# Reading a nanobody interface on a bacterial YbhB/YbcL protein

A glutamate sits in a loop just beyond a helix of the target, a bacterial Raf kinase inhibitor-like protein of the YbhB/YbcL family. The starting binder, a 124-residue nanobody, gathers its CDR2 loop around this glutamate, while CDR1 and CDR3 reach the neighbouring strands. All structures and binding outcomes here are predictions from modelled complexes, not measurements.

Target sequence: MQLLSPAFDYGKPIPKKYTCQGINISPPLIFKDVPAEAKSLALIVEDPDVPKNLREDGLWIHWVVYNLSPAITELVEGASIFAVQGLNTSGKGCYEGPCPPDRQHRYFFYCYALDTILPSEENVTRDQLLEVMEGHTIDNAELMGTYEKD

Starting nanobody sequence: QVQLVESGGGLVQAGGSLRLSCAASGFTDSAQGAAWFRRAPGKEREFVAAISWRRGRTYYTDSVKGRFTISRDHAKNTVSLQMNSLRPEDTAVYYCARSFIFKNYYDESKYNYWGQGTRVTVSA

Backbone model:
Amino acid sequence: MQLLSPAFDYGKPIPKKYTCQGINISPPLIFKDVPAEAKSLALIVEDPDVPKNLREDGLWIHWVVYNLSPAITELVEGASIFAVQGLNTSGKGCYEGPCPPDRQHRYFFYCYALDTILPSEENVTRDQLLEVMEGHTIDNAELMGTYEKD
Amino acid sequence: QVQLVESGGGLVQAGGSLRLSCAASGFTDSAQGAAWFRRAPGKEREFVAAISWRRGRTYYTDSVKGRFTISRDHAKNTVSLQMNSLRPEDTAVYYCARSFIFKNYYDESKYNYWGQGTRVTVSA
Repeated sequence: MQLLSPAFDYGKPIPKKYTCQGINISPPLIFKDVPAEAKSLALIVEDPDVPKNLREDGLWIHWVVYNLSPAITELVEGASIFAVQGLNTSGKGCYEGPCPPDRQHRYFFYCYALDTILPSEENVTRDQLLEVMEGHTIDNAELMGTYEKD
Repeated sequence: QVQLVESGGGLVQAGGSLRLSCAASGFTDSAQGAAWFRRAPGKEREFVAAISWRRGRTYYTDSVKGRFTISRDHAKNTVSLQMNSLRPEDTAVYYCARSFIFKNYYDESKYNYWGQGTRVTVSA
């Protein structure tokens, strides 16, 4: 399985459009080679480079999505999400773009192929999603982009 | 870039104990599995123990059950192997491994990242 973006290559800057310095919409994503036995997909976007004085775990969650169709081939930029959206670190059920306070940060887009459909719950966090996915993940993909504020 | 670094290997007498540790860097806490494998001189690498990262379910090869304990620490992003009642046949290079997927935990092909190994020698 592969996760790609037509807006940026792995390890390259995320365009300003998808960040707090632009219109702050989700970037376009492409899903390739999803396993035929997959029943759903999950997507987690996170920044592990947060200064520890701002967050003890050094982590900011930008997007939590699960129960995506395994037949999906793309999400266009700013896509309407036909799946369950969990809470980002701001406590909202949506994409939140990069907004690093200090230096260049890395933003990891993780996609998971699951052998089941998960219960639809309100206010699911990244940690709760990772816990319920455990044992059901049959494939995964990673995309990484960087951002630094002007 | 993910790096796994083992420590705690060495020479010990039969019946003794060692604790192996594996520190991970470049990981987020999103990986689902960790394991220890070992390679004895002249043999293929074999499964020793595995742990599911979130739920903490543990699995062991039969020859180490009751003697070895795998554990993980979320805060330190480490996995450890407590080895008690060591035997000469436990002599091997021990490798830690991490995976984003926790299925078929005994299959080394399911692990994405590997440490360089730490040597354990158990003398009679």

Residues are numbered sequentially along each chain, without an antibody numbering scheme, which makes the target's glutamate Glu134. Each variant is made from the best design so far, the incumbent, and compared with it.

## CDR1 beside the target's Thr137

Q32E changes the binder's Gln32, which hydrogen-bonds to the target's loop residue Thr137. Against the target, this variant is predicted to perform worse than the incumbent. The model cannot place it reliably, so its contacts are unknown. Glutamate keeps glutamine's shape but loses the amide's hydrogen-bond donor and adds a negative charge, which may be unwelcome near the target's Glu134.

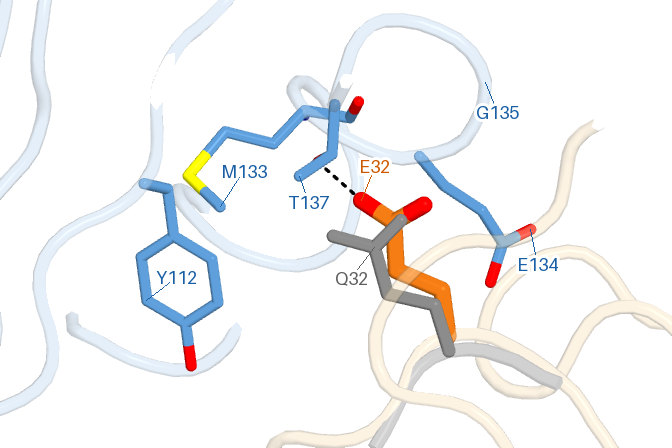
Q32E, with the old side chain in gray, the new one in orange, and target residues including Glu134 and Thr137 in blue. Only one of the repeated predictions is pictured each time, with dashes for its possible hydrogen bonds; the text counts only contacts that most of the models share.

Q32G removes the side chain that bonds to Thr137 altogether. Predicted affinity after this change stands far below that of the incumbent, and no dependable binding arrangement emerges. No charge is added here, so the loss probably reflects the missing amide, a more flexible CDR1 backbone, or both.

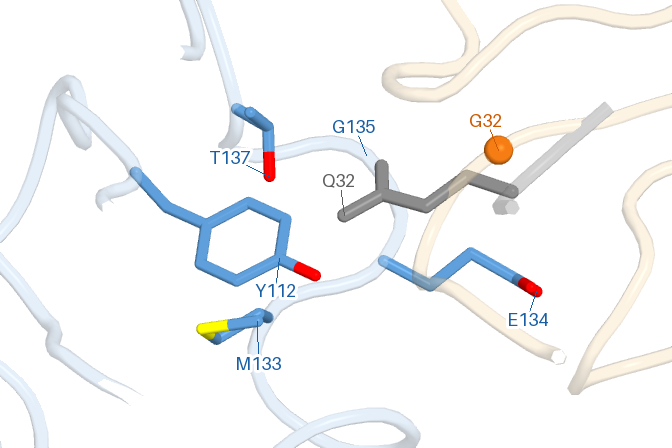
Q32G laid onto the earlier design's pose, near the target's Glu134, Gly135 and Thr137.

## The target's Glu134 loop and the strand that follows

I101L changes the binder's Ile101, a CDR3 residue resting against the target's Thr137 and Asp139. The variant is predicted to be a worse binder than the incumbent, and its position on the target is uncertain. Leucine has the same volume as isoleucine but branches farther from the backbone, which suggests that shape matters here as well as hydrophobicity.

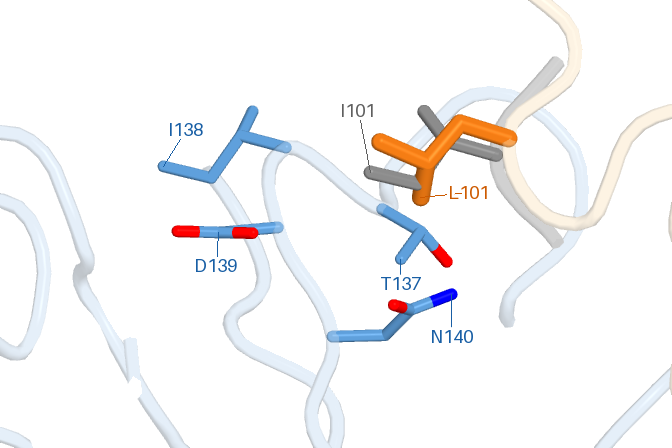
I101L beside the target's Thr137, Ile138, Asp139 and Asn140.

In CDR2, S52H replaces a serine that lies against the target's Glu134 and hydrogen-bonds to it. What follows for modelled binding is a large impairment, with no trustworthy complex to inspect. An imidazole ring may simply be too big for a space that suits a hydroxyl.

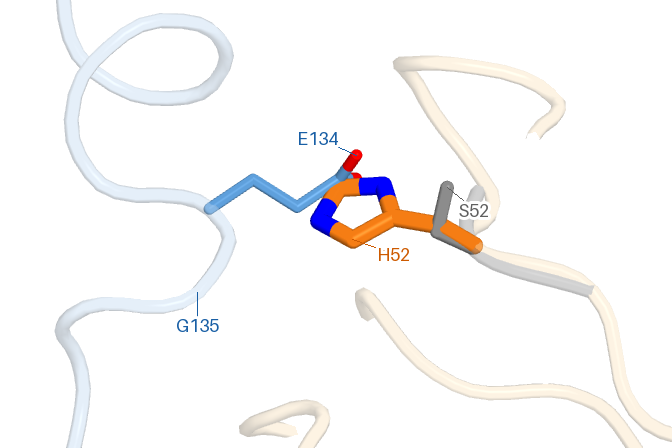
S52H laid onto the earlier design's pose, with the target's Glu134 and Gly135.

W53Y changes the binder's adjacent Trp53, which is linked to Glu134 by a backbone hydrogen bond. The variant is expected to perform worse than the incumbent, and its docking is unresolved. Tyrosine could make the same backbone bond, so that contact does not explain the loss.

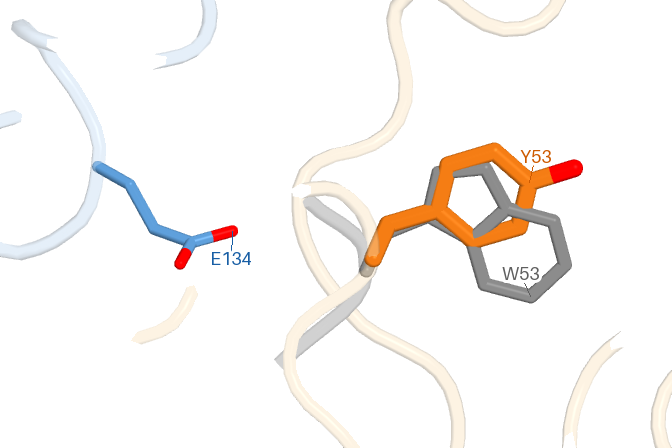
W53Y with the target's Glu134.

Back in CDR3, I101F puts an aromatic ring where isoleucine meets the target's Thr137 and Asp139. Computed affinity falls far below the incumbent's. There is no reliable geometry to read, but a bulky, rigid ring plausibly fits this strand even less well than leucine does. The starting design remains the incumbent.

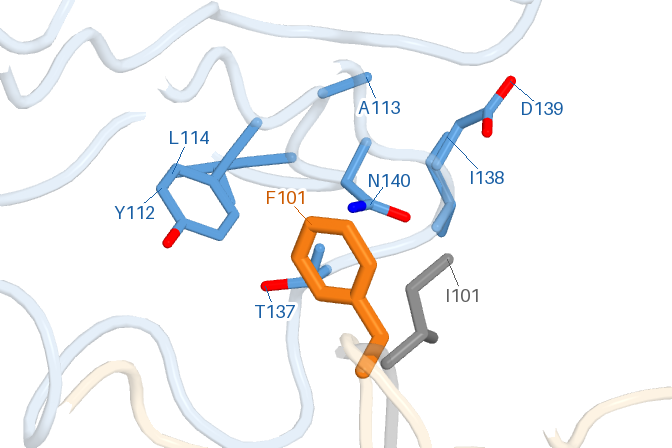
I101F laid onto the earlier design's pose, among target residues including Tyr112, Thr137 and Asp139.

R55K changes the binder's Arg55, which leans on the target's Glu134 and shares a backbone hydrogen bond with it. The variant is predicted to be a better binder than the incumbent, and R55K is carried forward.

Lys55 keeps those contacts, adds a hydrogen bond to the backbone of Glu134, and lies against Glu131 on the target's helix. Elsewhere, the binder's Ile101 gains contact with the target's Ile138. Since the positive charge is unchanged, the likely advantage is that a slimmer side chain settles more easily on this acidic surface.

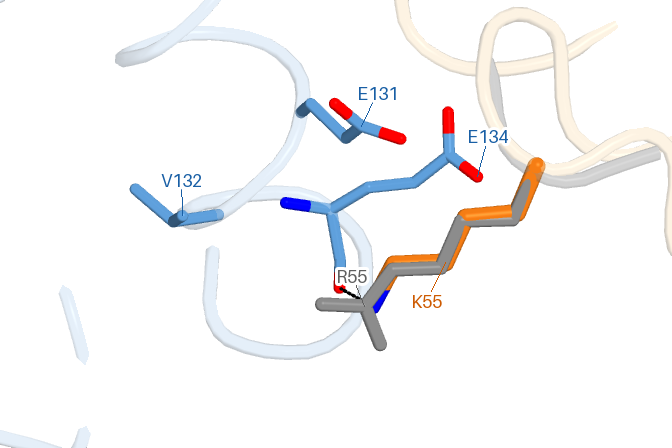
R55K beside the target's Glu131, Val132 and Glu134.

## Aromatic side chains in CDR3 and CDR2

F100L changes the binder's Phe100, whose ring touches the target's strand residues Tyr110 and Asn140. The predicted consequence is a severe impairment of binding, and the variant finds no well-defined placement. Leucine is still hydrophobic, but its short, forked side chain may be unable to occupy the space as the flat ring does.

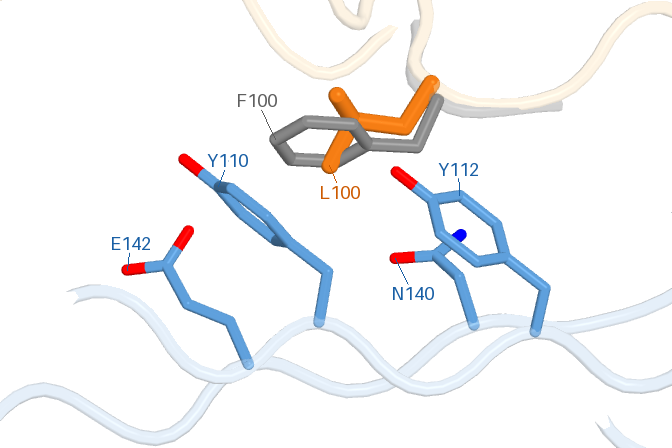
F100L with the target's Tyr110, Tyr112, Asn140 and Glu142.

W53Y is now made in the design carrying Lys55, where Trp53 still has its backbone hydrogen bond to the target's Glu134. This variant is predicted to perform far worse than the incumbent, again without a credible bound structure. Tyrosine fares poorly in both backgrounds, so the larger indole may help hold CDR2 in shape, though the contacts do not show this.

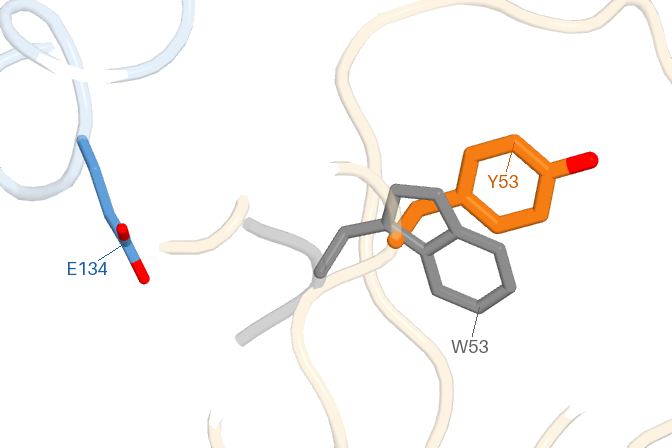
W53Y shown beside the target's Glu134.

F100M replaces the binder's ring at the target's Tyr110 and Asn140 with a flexible, unbranched chain. Predicted affinity stands about level with that of the incumbent, which keeps Phe100. Met100 only grazes Asn140, so neither an aromatic ring nor close contact with Tyr110 seems essential here. Perhaps methionine can bend into a space that leucine's branch cannot use.

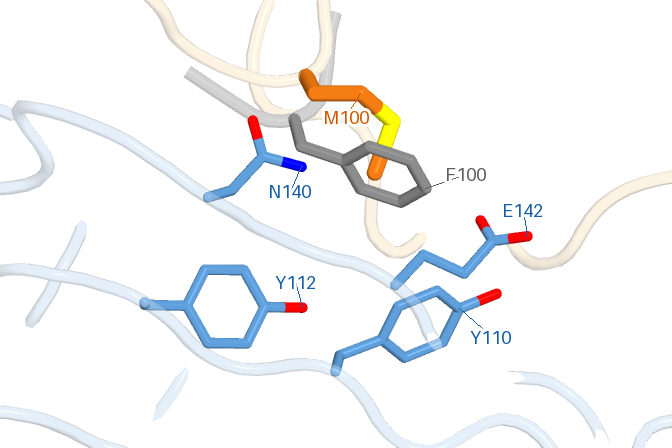
F100M near the target's Tyr110, Tyr112 and Asn140.

## Polar partners of the target's Glu134

S52K puts a positive charge in place of the binder's serine that touches and hydrogen-bonds to Glu134. The variant is modelled as a worse binder than the incumbent, and its contacts cannot be assigned with confidence. Lysine beside glutamate looks attractive on paper, but its long chain probably overshoots a partner that serine already reaches.

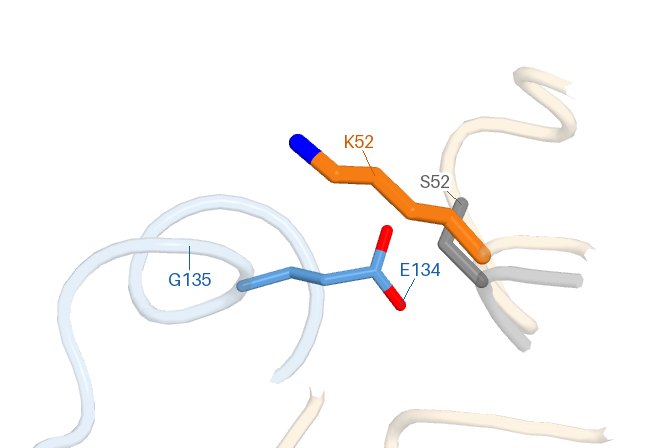
S52K with the target's Glu134 and Gly135.

S52N exchanges the same hydroxyl partner of Glu134 for an amide. What follows is a large drop in predicted binding, with no settled orientation on the target. Asparagine, histidine and lysine can all donate hydrogen bonds, and all are larger than serine. Their losses suggest that the position needs a donor of just the right size and geometry.

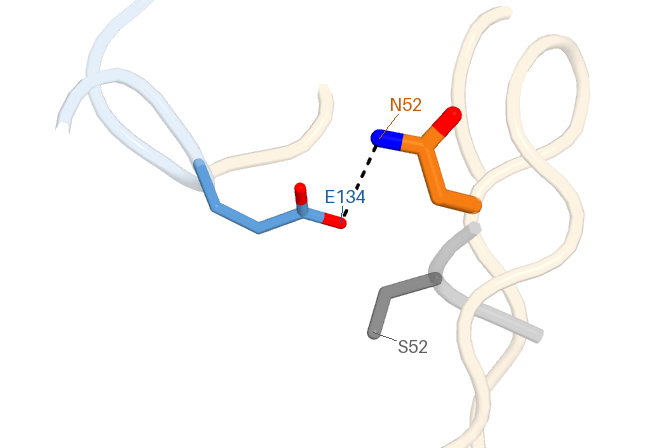
S52N beside the target's Glu134.

Q32D changes the binder's Gln32, which in the incumbent rests on Glu134 as well as bonding to the target's Thr137. The variant is predicted to perform far worse than the incumbent, and the model leaves its binding mode uncertain. Aspartate may combine the drawbacks of the earlier replacements: negative charge like glutamate, and too little reach like glycine.

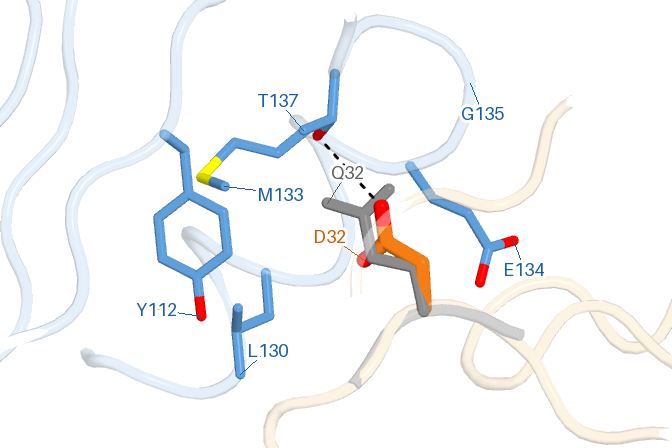
Q32D among target residues including Met133, Glu134 and Thr137.

## The flanks of the site, at the target's Asp115 and Tyr110

K103R changes the binder's Lys103 in CDR3, which forms a salt bridge with the target's Asp115 and lies along Ile138. Computed affinity after this change stands above that of the incumbent, so K103R is kept alongside R55K.

Arg103 has the same partners as lysine, and the binder's Ile101 loses its contact with Ile138 in this model, so the contacts alone do not account for the gain. One possibility is that the broad guanidinium group meets the carboxylate with better geometry.

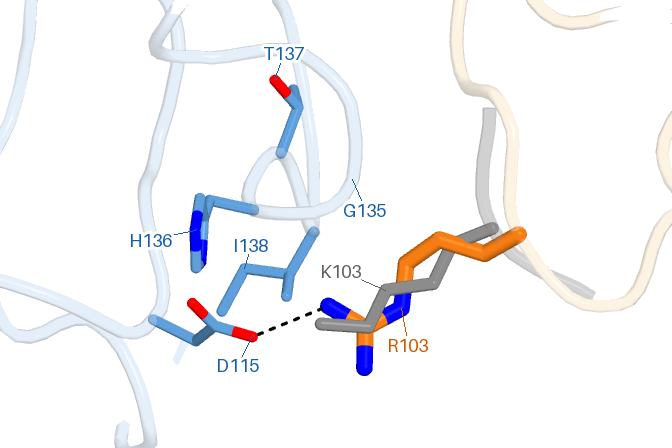
K103R with the target's Asp115, Gly135, His136 and Ile138.

S30H enlarges the binder's Ser30 in CDR1, which in the incumbent touches only the target's Tyr110. The variant is predicted to be a better binder and becomes the incumbent.

His30 nestles against the target's Ile44, Glu46, Tyr110 and Leu130, and hydrogen-bonds to Glu46, Tyr112 and Arg126. Imidazole offers a flat face for packing and nitrogens that can donate or accept hydrogen bonds, so it probably fills a partly polar hollow that serine leaves open. There are apparent costs: the binder's Thr28 loses a hydrogen bond to Tyr110, and its Asp29 comes close to the similarly charged Glu46.

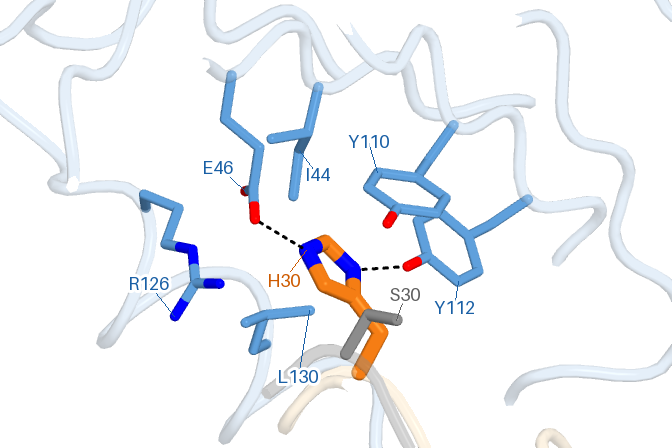
S30H among the target's Ile44, Glu46, Tyr110, Tyr112, Arg126 and Leu130.

## CDR3 along the target's Ile138

R103L changes the binder's Arg103. In the incumbent's model, this residue pairs with the target's Asp115, rests on Ile138 and also hydrogen-bonds to the backbone of Gly135. The predicted result is a large impairment of binding. Leu103 retains the Ile138 contact but loses the polar interactions, which suggests that the charged tip supplies much of this position's value.

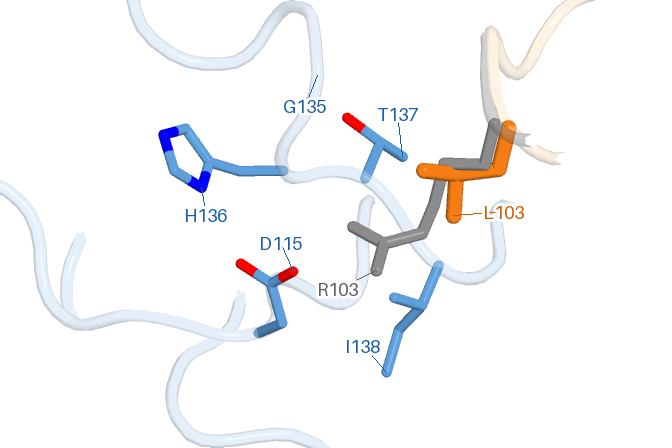
R103L near the target's Asp115, Gly135 and Ile138.

I101R replaces the binder's Ile101, which now lies across the target's Thr137, Ile138 and Asp139. Against the target, the variant is predicted to perform far worse than the incumbent.

Arg101 still touches Thr137 and Ile138, but it loses contact with Asp139 and forms no salt bridge there. The binder's Arg103 also loses its bond to Gly135, although His30 gains contact with the target's Tyr112. As with leucine and phenylalanine, the likely problem is a poor substitute for isoleucine's compact shape.

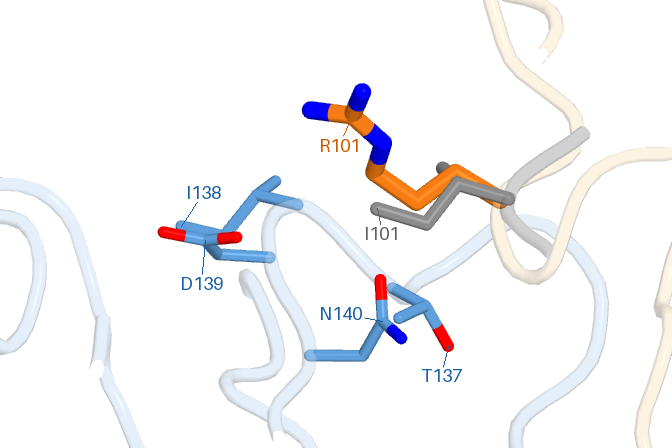
I101R beside the target's Thr137, Ile138, Asp139 and Asn140.

## The whole interface

The best design overall carries S30H/R55K/K103R. It is predicted to bind far better than the starting nanobody, although its modelled interface is only moderately confident.

Final sequence: QVQLVESGGGLVQAGGSLRLSCAASGFTDHAQGAAWFRRAPGKEREFVAAISWRKGRTYYTDSVKGRFTISRDHAKNTVSLQMNSLRPEDTAVYYCARSFIFRNYYDESKYNYWGQGTRVTVSA

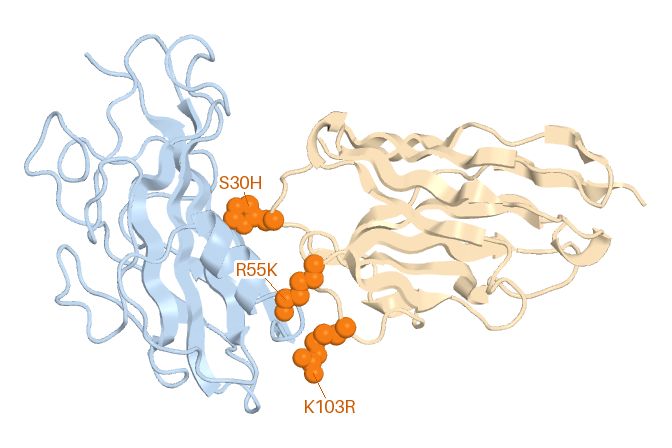
The final complex, with the target in pale blue, the binder in pale orange, and the side chains changed by S30H/R55K/K103R as orange spheres.

Around the target's Glu134 loop, the predictions favor a closely fitted set of binder side chains: a small hydroxyl at position 52, tryptophan over tyrosine at 53, lysine over arginine at 55, and a neutral glutamine at 32 to reach Thr137. The binder's Arg54 forms a salt bridge with the target's Asp127, but no variant tests its importance.

On the flanks, they favor histidine at binder position 30, where it can both pack and hydrogen-bond between the target's strands and helix, and arginine at 103, facing the target's Asp115. Position 101 does best with compact, beta-branched isoleucine, while 100 accepts phenylalanine or methionine.

The predictions argue against acids or glycine at 32, larger residues at 52, leucine at 100, 101 or 103, and bulky side chains at 101. Nor do they reward adding a positive charge merely because a target acid is near, as at 52 and 101. On this surface, charge appears to help only where the side chain carrying it also fits.